Q: The target is bacterial homoserine kinase: MINKSIRVQATASVANVSCGFDCLGFSIKGPSDIIRIEEKKTAGLEIIVTGKKCNDIPLDPKKNTAGKALLSFLNEVSEEPKYKIYIEKGIPPGSGLGSSAASAVSSVFGMNTLLDQPLNDHELLVHAMEGESAASGSLHADNVAPVLFGGIVLVKSYNPLDTISLPVPENLFCTAVLPDFSINTNEARKILPENIKLGSAVEQSSNLAGFVAGLYEGDYELIGKSMIDLFAEPHRSKLIPHYKKVKNSAFESGALGCGISGSGPSIFALSKSEEAAKNIGDNFFNSFGKYDINSTSYYSKINLNPPKILD

The starting design is a 70-residue minibinder: MTVEEALRALDEGKRVVINVKGFEFVSGEPVPPDPGDEDFYVIIYATKEMLEALKDNPDAEYFLSERPAR

Computed backbone of the complex, before any changes:
């Protein structure tokens, strides 16, 4: 049984976290991807995809997020690609919940385990970002880092790549709602302005600093009032039907703050109790329902765990 | 409401909402929780298959939606 196969589960994630455009992300529980990797006798990577909204996912390893991450990893460790990859998508593409990041991370995390840990977690992050670029067209760490490390992660810089795991207050909950439609990540990026007024840049920097300070102090009020996004939300909210009404329903239910998950269309809110998180989930769900939009809500504490090896 | 009432509501053309701990749904099928990693909840519109799969689960709650099925 030389092997070898391995099954890996990686979670969804919320990128940007309102005030932290391109530099904050955290891992959530609930939706996840499962990847099985098995050795084969013939050269190359073979990819099979099943699950949610998976029909348009490319099977060419160079265009597939898991495939591209694995090719980058295997090249680094001088391993010939002789593997079959089964990807079960639990996180729909274009959901704003880090679908490509979960696939990229689970693939390199699984392969690294199968080969007896030739790389450390920081080195894995580099290869997961290469895979992520197949979907987004550029290197991003704000979904891949929290999926790989768990918790809330600050991407301090991209060149050099430098990440900081932030403290997670004990009673911090996330509620996310995934409406039953998708947004193309590249199109969501193209609607953003190339320039920002200096005053807005200063305010965004202050919001990010306040959010980070709130995490270190366990100050839920400061966390919540720091969740103001001047960069992306004013533009990307227009892509989400009824965004303002759905967002308001979260605050009516006790949300600390609310924003767009990644590029959308998923919406998330933070709160300080399971009861608030539940009520937000109900109101998110019902708010979309009023407009005949089906959705799914997920709520839990922030996920602190790295990817999980399955039996 | 009970799962039997929820099943009857679906047969009558009504919508049912599930709130369940520790289960995800992939292609309409509930995925059982891993031991010790059950600390999340899902709110979703029910299918008959979901109700039948969850009928003995004490952590599943069901309620009528205000919106009829289409």
């Amino acid at each position: 049984m030389i092997n070898k196969s391995i099954r890996v589960q990686a979670t969804a994630s919320v990128a940007n976290v309102s005030c932290g455009f391109d530099c904050l992300g955290f891992s959530i529980k609930g939706p996840s991807d499962i990847i099985r990797i098995e050795e084969k006798k013939t050269a190359g990577l073979e990819i099979i995809v099943t699950g949610k909204k998976c029909n348009d996912i490319p099977l060419d390893p160079k265009k597939n997020t898991a495939g591209k991450a694995l090719l980058s990893f295997l090249n680094e460790v001088s391993e010939e690609p002789k593997y079959k990859i089964y990807i079960e998508k639990g996180i729909p593409p274009g959901s704003g919940l880090g679908s490509s990041a979960a696939s990229a991370v689970s693939s390199v995390f699984g392969m690294n385990t199968l080969l007896d840990q030739p790389l450390n977690d920081h080195e894995l992050l580099v290869h997961a970002m290469e895979g992520e670029s197949a979907a987004s067209g550029s290197l991003h760490a704000d979904n891949v880092a929290p999926v790989l490390f768990g918790g809330i992660v600050l991407v301090k810089s991209y060149n050099p790549l430098d990440t900081i795991s932030l403290p997670v207050p004990e009673n911090l909950f996330c509620t996310a709602v995934l409406p039953d439609f998708s947004i193309n990540t590249n199109e969501a990026r193209k609607i953003l302005p190339e320039n920002i007024k200096l005053g807005s840049a200063v305010e965004q920097s202050s919001n990010l600093a306040g959010f980070v300070a709130g995490l270190y102090e366990g100050d839920y009020e400061l966390i919540g009032k720091s969740m103001i996004d001047l960069f992306a939300e004013p533009h990307r909210s227009k892509l989400i039907p009824h965004y303002k009404k759905v967002k308001n329903s979260a605050f009516e239910s006790g949300a600390l703050g609310c924003g767009i998950s990644g590029s959308g269309p998923s919406i998330f809110a933070l709160s300080k109790s399971e009861e608030a998180a539940k009520n937000i989930g109900d109101n998110f769900f019902n708010s979309f329902g009023k407009y005949d939009i089906n959705s799914t809500s997920y709520y839990s504490k922030i996920n602190l765990n790295p990817p999980k090896i399955l039996d | 409401m009970t799962v039997e009432e929820a099943l009857r509501a679906l047969d009558e053309g009504k919508r049912v909402v599930i709130n369940v701990k520790g289960f995800e749904f992939v292609s309409g099928e509930p995925v059982p929780p891993d031991p010790g990693d059950e600390d999340f909840y899902v709110i979703i519109y029910a299918t008959k298959e979901m109700l039948e799969a969850l009928k003995d689960n004490p952590d599943a709650e069901y309620f009528l939606s205000e919106r009829p099925a289409r």

Where do they meet?

A: The binder strand carrying Tyr41 and Ile43 pairs backbone to backbone with the target strand at Tyr299 and Ser297. Binder Val17, Ile43 and Tyr45 gather around Phe285 on a target helix, while binder Glu24 reaches Lys52 in a target loop. Every structure and change in binding here is computed, not measured.

Q: In the first round, do N19T and V42D make the binder less sticky toward the target?

A: Yes, it is predicted to be far less sticky. In the starting design, binder Asn19 hydrogen-bonds to target Tyr299, and binder Val42 rests against target Tyr298. The variant has no reliable placement, so its contacts are unknown. Burying a charge at position 42 may be costly, but neither mutation is isolated. The start remains the reference, meaning the best design so far.

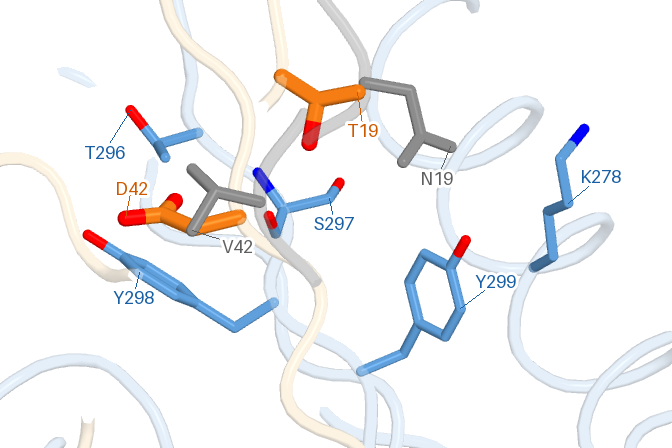
V42D and N19T are overlaid on the earlier pose near target Tyr298 and Tyr299, with old side chains gray, new ones orange and target residues blue. Only one of the repeated predictions is pictured each time, with dashes for its possible hydrogen bonds; the description keeps to bonds found in a majority of the models.

Q: Tell me plainly whether Y41E with R67N helps or harms binding.

A: It harms predicted binding greatly. In the reference, binder Tyr41 lies against target Glu274 and Tyr299, and binder Arg67 forms a salt bridge with target Asp292. Again no trustworthy pose emerges. An acid near Glu274 and the loss of a positive charge near Asp292 could both contribute.

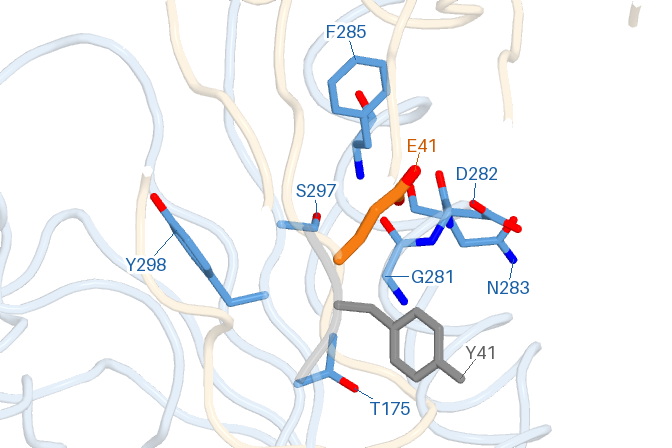
Y41E is overlaid on the earlier pose, with target residues including Phe285, Ser297 and Tyr298.

Q: Would the D34E and V42I variant bind weaker than the reference, or stronger?

A: Probably neither; the predictions are roughly equal. Binder residue 34 trades target Lys308 for Gln9 and Leu310, and the larger Ile42 touches target Thr296 as well as Tyr298. Binder Pro35 and Glu61 also gain contacts, yet these bring no clear benefit, and the reference stays.

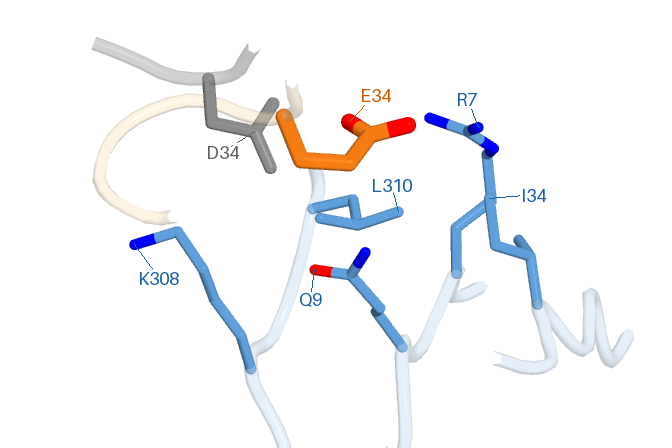
D34E is shown with target Gln9, Lys308 and Leu310.

Q: Does the E24D and D37M variant gain or lose affinity?

A: It gains predicted affinity and becomes the reference. The shorter Asp24 gives up target Pro31 but keeps the salt bridge to Lys52 and the hydrogen bond to Tyr298. Binder Asp37 only grazes the target, whereas Met37 settles against target Gln9. Elsewhere, binder Asp34 meets target Leu310, the Pro35 backbone bonds to target Lys308, and Glu61 pairs with target Lys278. A less flexible acid or a greasier loop could be responsible.

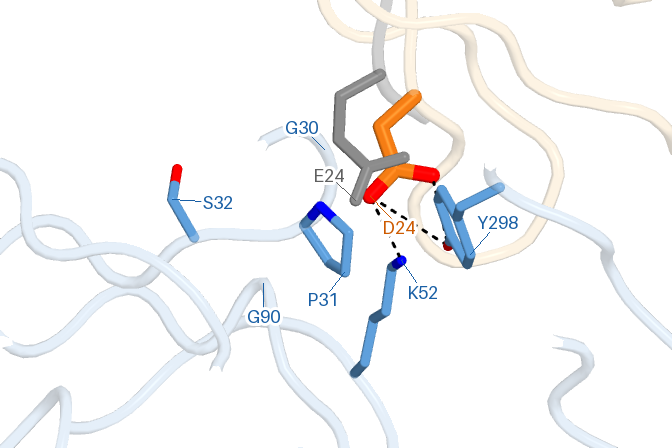
E24D is shown with target Pro31, Lys52 and Tyr298.

Q: Is binding with Y41I increased, decreased or unchanged?

A: Sharply decreased, in the prediction. Ile41 keeps the backbone pairing and side-chain contact with target Tyr299 but no longer reaches Glu274. Binder Asn19 loses its hydrogen bond and Asp24 its salt bridge, suggesting that the long aromatic side chain helps seat the wider interface.

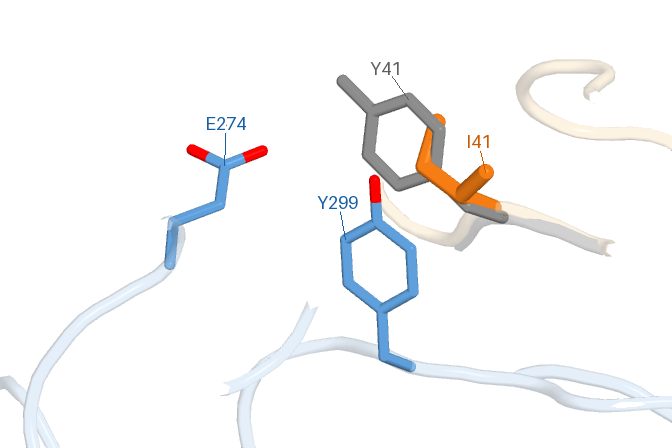
Y41I is shown with target Glu274 and Tyr299.

Q: Estimate whether D34A improves, impairs or maintains binding.

A: It likely improves modelled binding, and this mutation is carried forward. Binder residue 34 moves from target Leu310 to Lys308, and binder Met37 now lies against target Lys29 and Asn305, although Pro35 loses its backbone bond. A small, neutral side chain may let the loop settle more favorably.

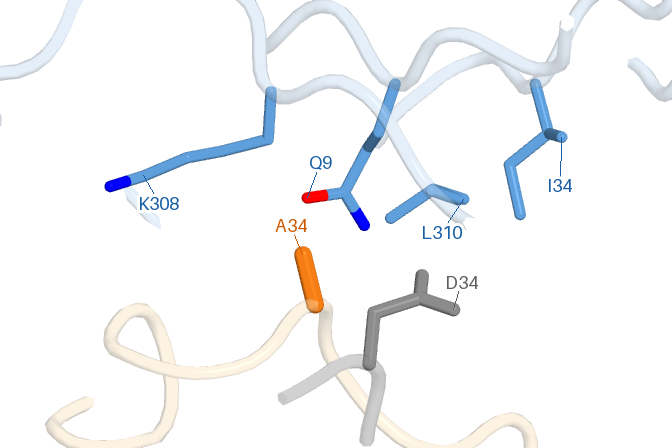
D34A is shown with target Lys308 and Leu310.

Q: With N19E and S27D, does the binder become less sticky?

A: No, it is predicted to be about as sticky, so the reference stands. Glu19 retains the hydrogen bond to target Tyr299 and adds a salt bridge to Lys278, but sits near the target's negative Asp282. Binder Ser27 has no steady partner, and Asp27 only brushes target Gly51.

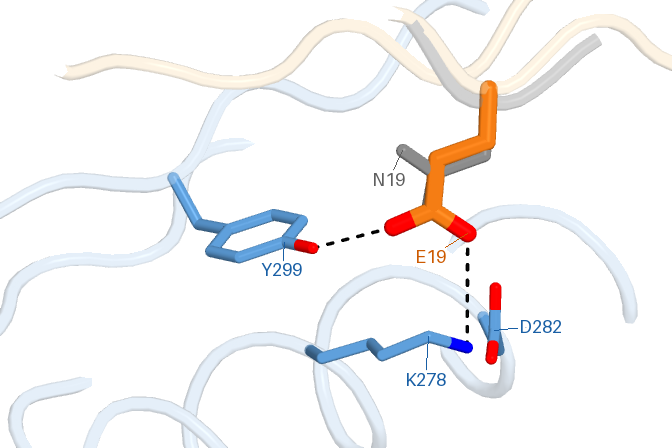
N19E is shown with target Lys278, Asp282 and Tyr299.

Q: Does Y41I help or harm now that the reference carries Ala34?

A: It harms computed binding severely. Ile41 again holds target Tyr299 and loses Glu274, while binder Asn19 and Asp24 lose their polar links. A new salt bridge from binder Asp39 to target Lys29 does not make up the difference.

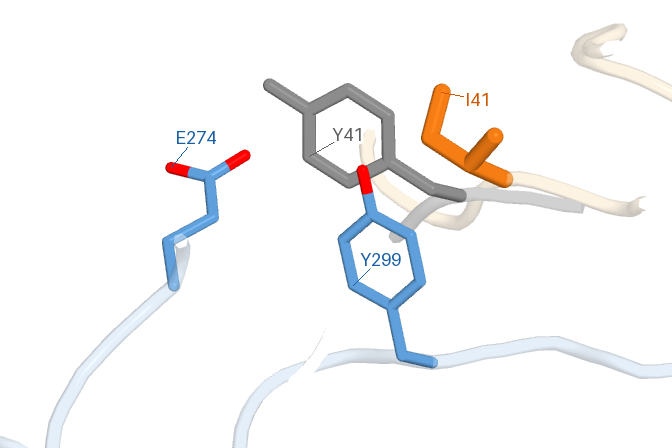
Y41I is shown in the Ala34 design, beside target Glu274 and Tyr299.

Q: Would V17A with D24M bind weaker or stronger?

A: Weaker, the prediction suggests. Ala17 still touches target Phe285, as valine does. Met24 abandons target Lys52 and Tyr298 for Ser32, and binder Phe25 and Val26 also lose their hold on the Lys52 loop. The missing acid is a plausible cause, though the smaller residue 17 may contribute.

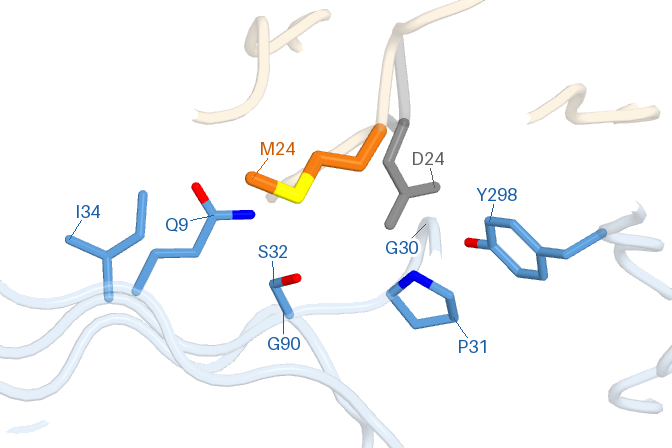
D24M is shown with target Pro31, Ser32 and Tyr298.

Q: Tell me whether N19E alone gains or loses affinity.

A: It loses a great deal of predicted affinity. Glu19 again bonds to target Tyr299 and Lys278 while lying close to Asp282, but binder Asp24 now loses target Lys52 and Tyr298. The local contacts at position 19 do not explain why this fares so much worse than the pairing with S27D.

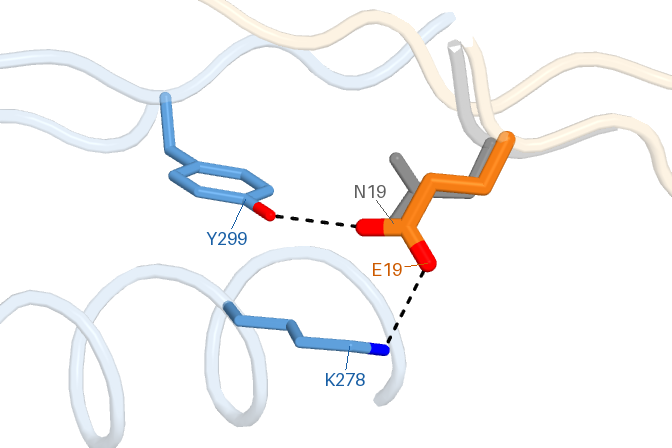
N19E is shown with target Lys278 and Tyr299.

Q: How would you classify the effect of R15Y with Y41L on binding?

A: Decreased, as modelled. Binder residue 15 hardly meets target Asp292, whether arginine or tyrosine. Leu41 keeps target Tyr299 but misses Glu274, and binder Asn19 loses its hydrogen bond. The resemblance to isoleucine suggests that hydrophobicity alone cannot replace Tyr41, although this round does not separate the mutations.

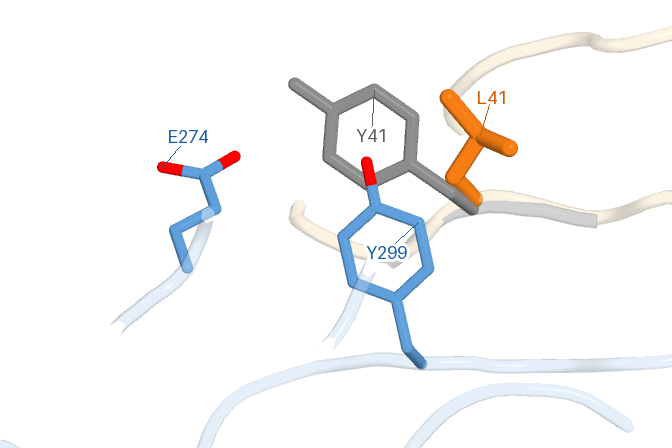
Y41L is shown with target Glu274 and Tyr299.

Q: Do you expect S27D alone to improve, impair or maintain binding?

A: It is expected to maintain it, and is not kept. Binder Ser27 makes no lasting contact and Asp27 merely skims target Gly51, so this loop position seems to offer little direct grip.

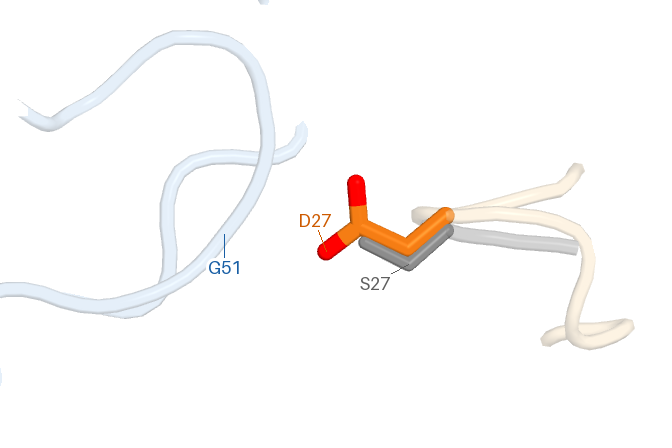
S27D is shown with target Gly51.

Q: Do D24Y and G36Y make the binder less sticky?

A: Yes, far less sticky by prediction. Tyr24 lies against target Pro31, Ser32 and Gly90 instead of bonding to Lys52 and Tyr298, and binder Phe25 and Val26 let go of the Lys52 loop. Tyr36 reaches target Lys308, where glycine offers only glancing contacts nearby. The added bulk apparently cannot replace the acid's interactions, and losing a flexible glycine may also cost something.

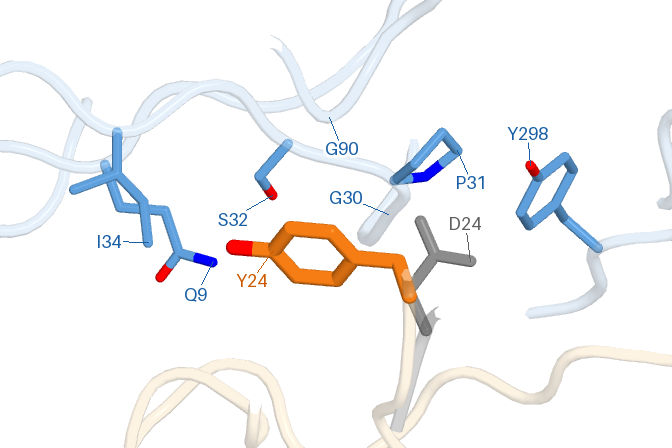
D24Y is shown with target Pro31, Ser32 and Gly90.

Q: Does F25S with M37D help or harm?

A: It harms predicted binding badly. Binder Phe25 bonds through its backbone to target Lys52, whereas Ser25 bonds to target Gln9 and Ser32. The strand appears to shift, and binder Asp24 loses its partners. Asp37 makes no steady contact, forfeiting methionine's packing against target Lys29, Asn305 and Lys308. Nearby lysines evidently do not guarantee an acid a salt bridge.

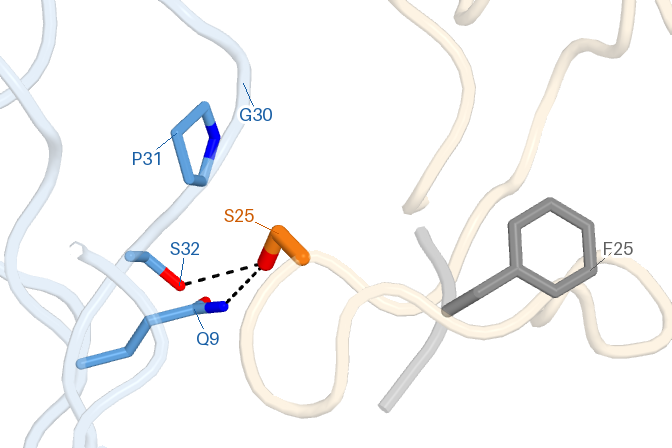
F25S is shown near target Gln9 and Ser32, with the old binder overlaid on the new pose.

Q: Would M37V with I44V bind weaker than the reference, or stronger?

A: Most likely weaker, as computed. Both side chains get shorter. Val37 loses methionine's partners and only grazes target Gln9, Val44 scarcely reaches target Thr296, on which isoleucine rests, and binder Ala34 loses target Lys308. Reduced reach at either position could account for it.

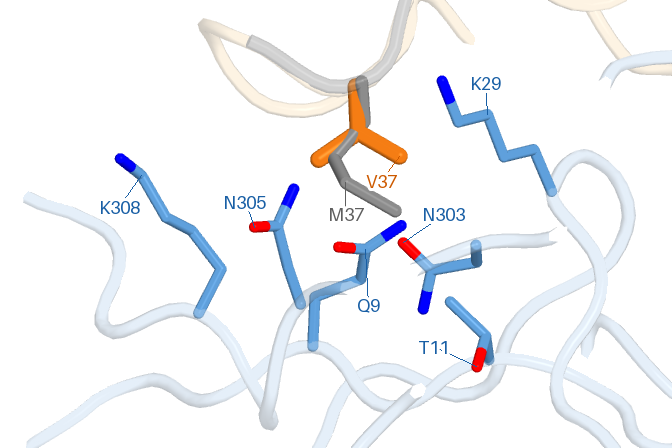
M37V is shown with target Gln9, Lys29, Asn305 and Lys308.

Q: Does the F25S and V26I variant gain or lose affinity?

A: It loses predicted affinity heavily. Ser25 again turns to target Gln9 and Ser32, while residue 26 leaves target Gly51 and Lys52 for Ile34, Glu88 and Gly90. Binder Asp24 loses its bonds too. Both Ser25 variants rearrange similarly, which points toward the serine, though it never appears alone.

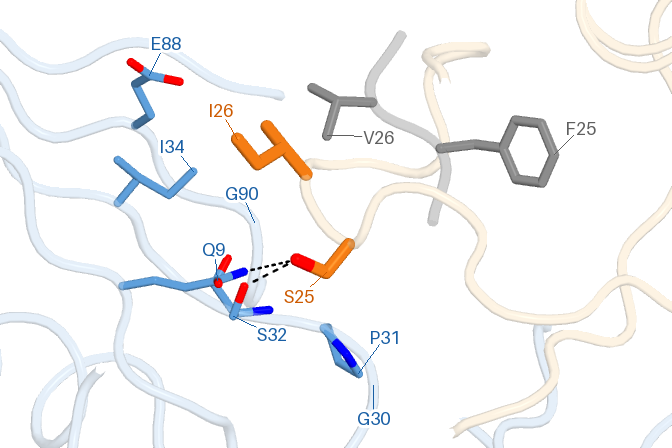
V26I and F25S are shown near target Gln9, Ser32, Ile34 and Glu88, with the old binder overlaid on the new pose.

Q: Which design is best overall?

A: The one carrying E24D, D37M and D34A. It is predicted to bind far better than the start, with a confidently modelled interface. Its sequence is: MTVEEALRALDEGKRVVINVKGFDFVSGEPVPPAPGMEDFYVIIYATKEMLEALKDNPDAEYFLSERPAR

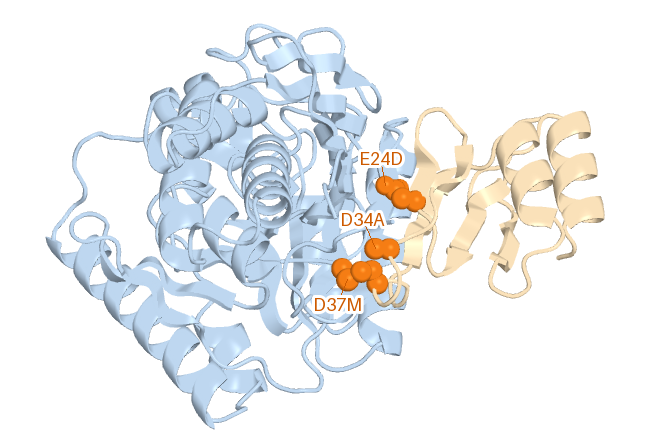
The final complex has the target in pale blue and the binder in pale orange, with side chains that differ from the start as orange spheres.

Q: What does this target want from a binder?

A: The predictions favor a binder strand paired with target Ser297 and Tyr299, with tyrosine at position 41 and nonpolar side chains at 42 to 44. Binder Val17, Ile43 and Tyr45 cover target Phe285, and neutral Asn19 supplies a hydrogen bond to target Tyr299.

They also favor a short acid at binder position 24 to engage target Lys52 and Tyr298, with binder Phe25 and Val26 holding the Lys52 loop. In the binder's own loop, they prefer a small, neutral residue at 34 and a long, flexible nonpolar one at 37, able to lie along the target's lysines.

They argue against aliphatic replacements at 41 and, less cleanly, against acids at 19, 37, 41 or 42, large uncharged residues at 24, serine at 25, and shortening 37 and 44 together. Whatever contacts it gains, every variant seen to lose the link from binder position 24 to target Lys52 is predicted to bind more weakly.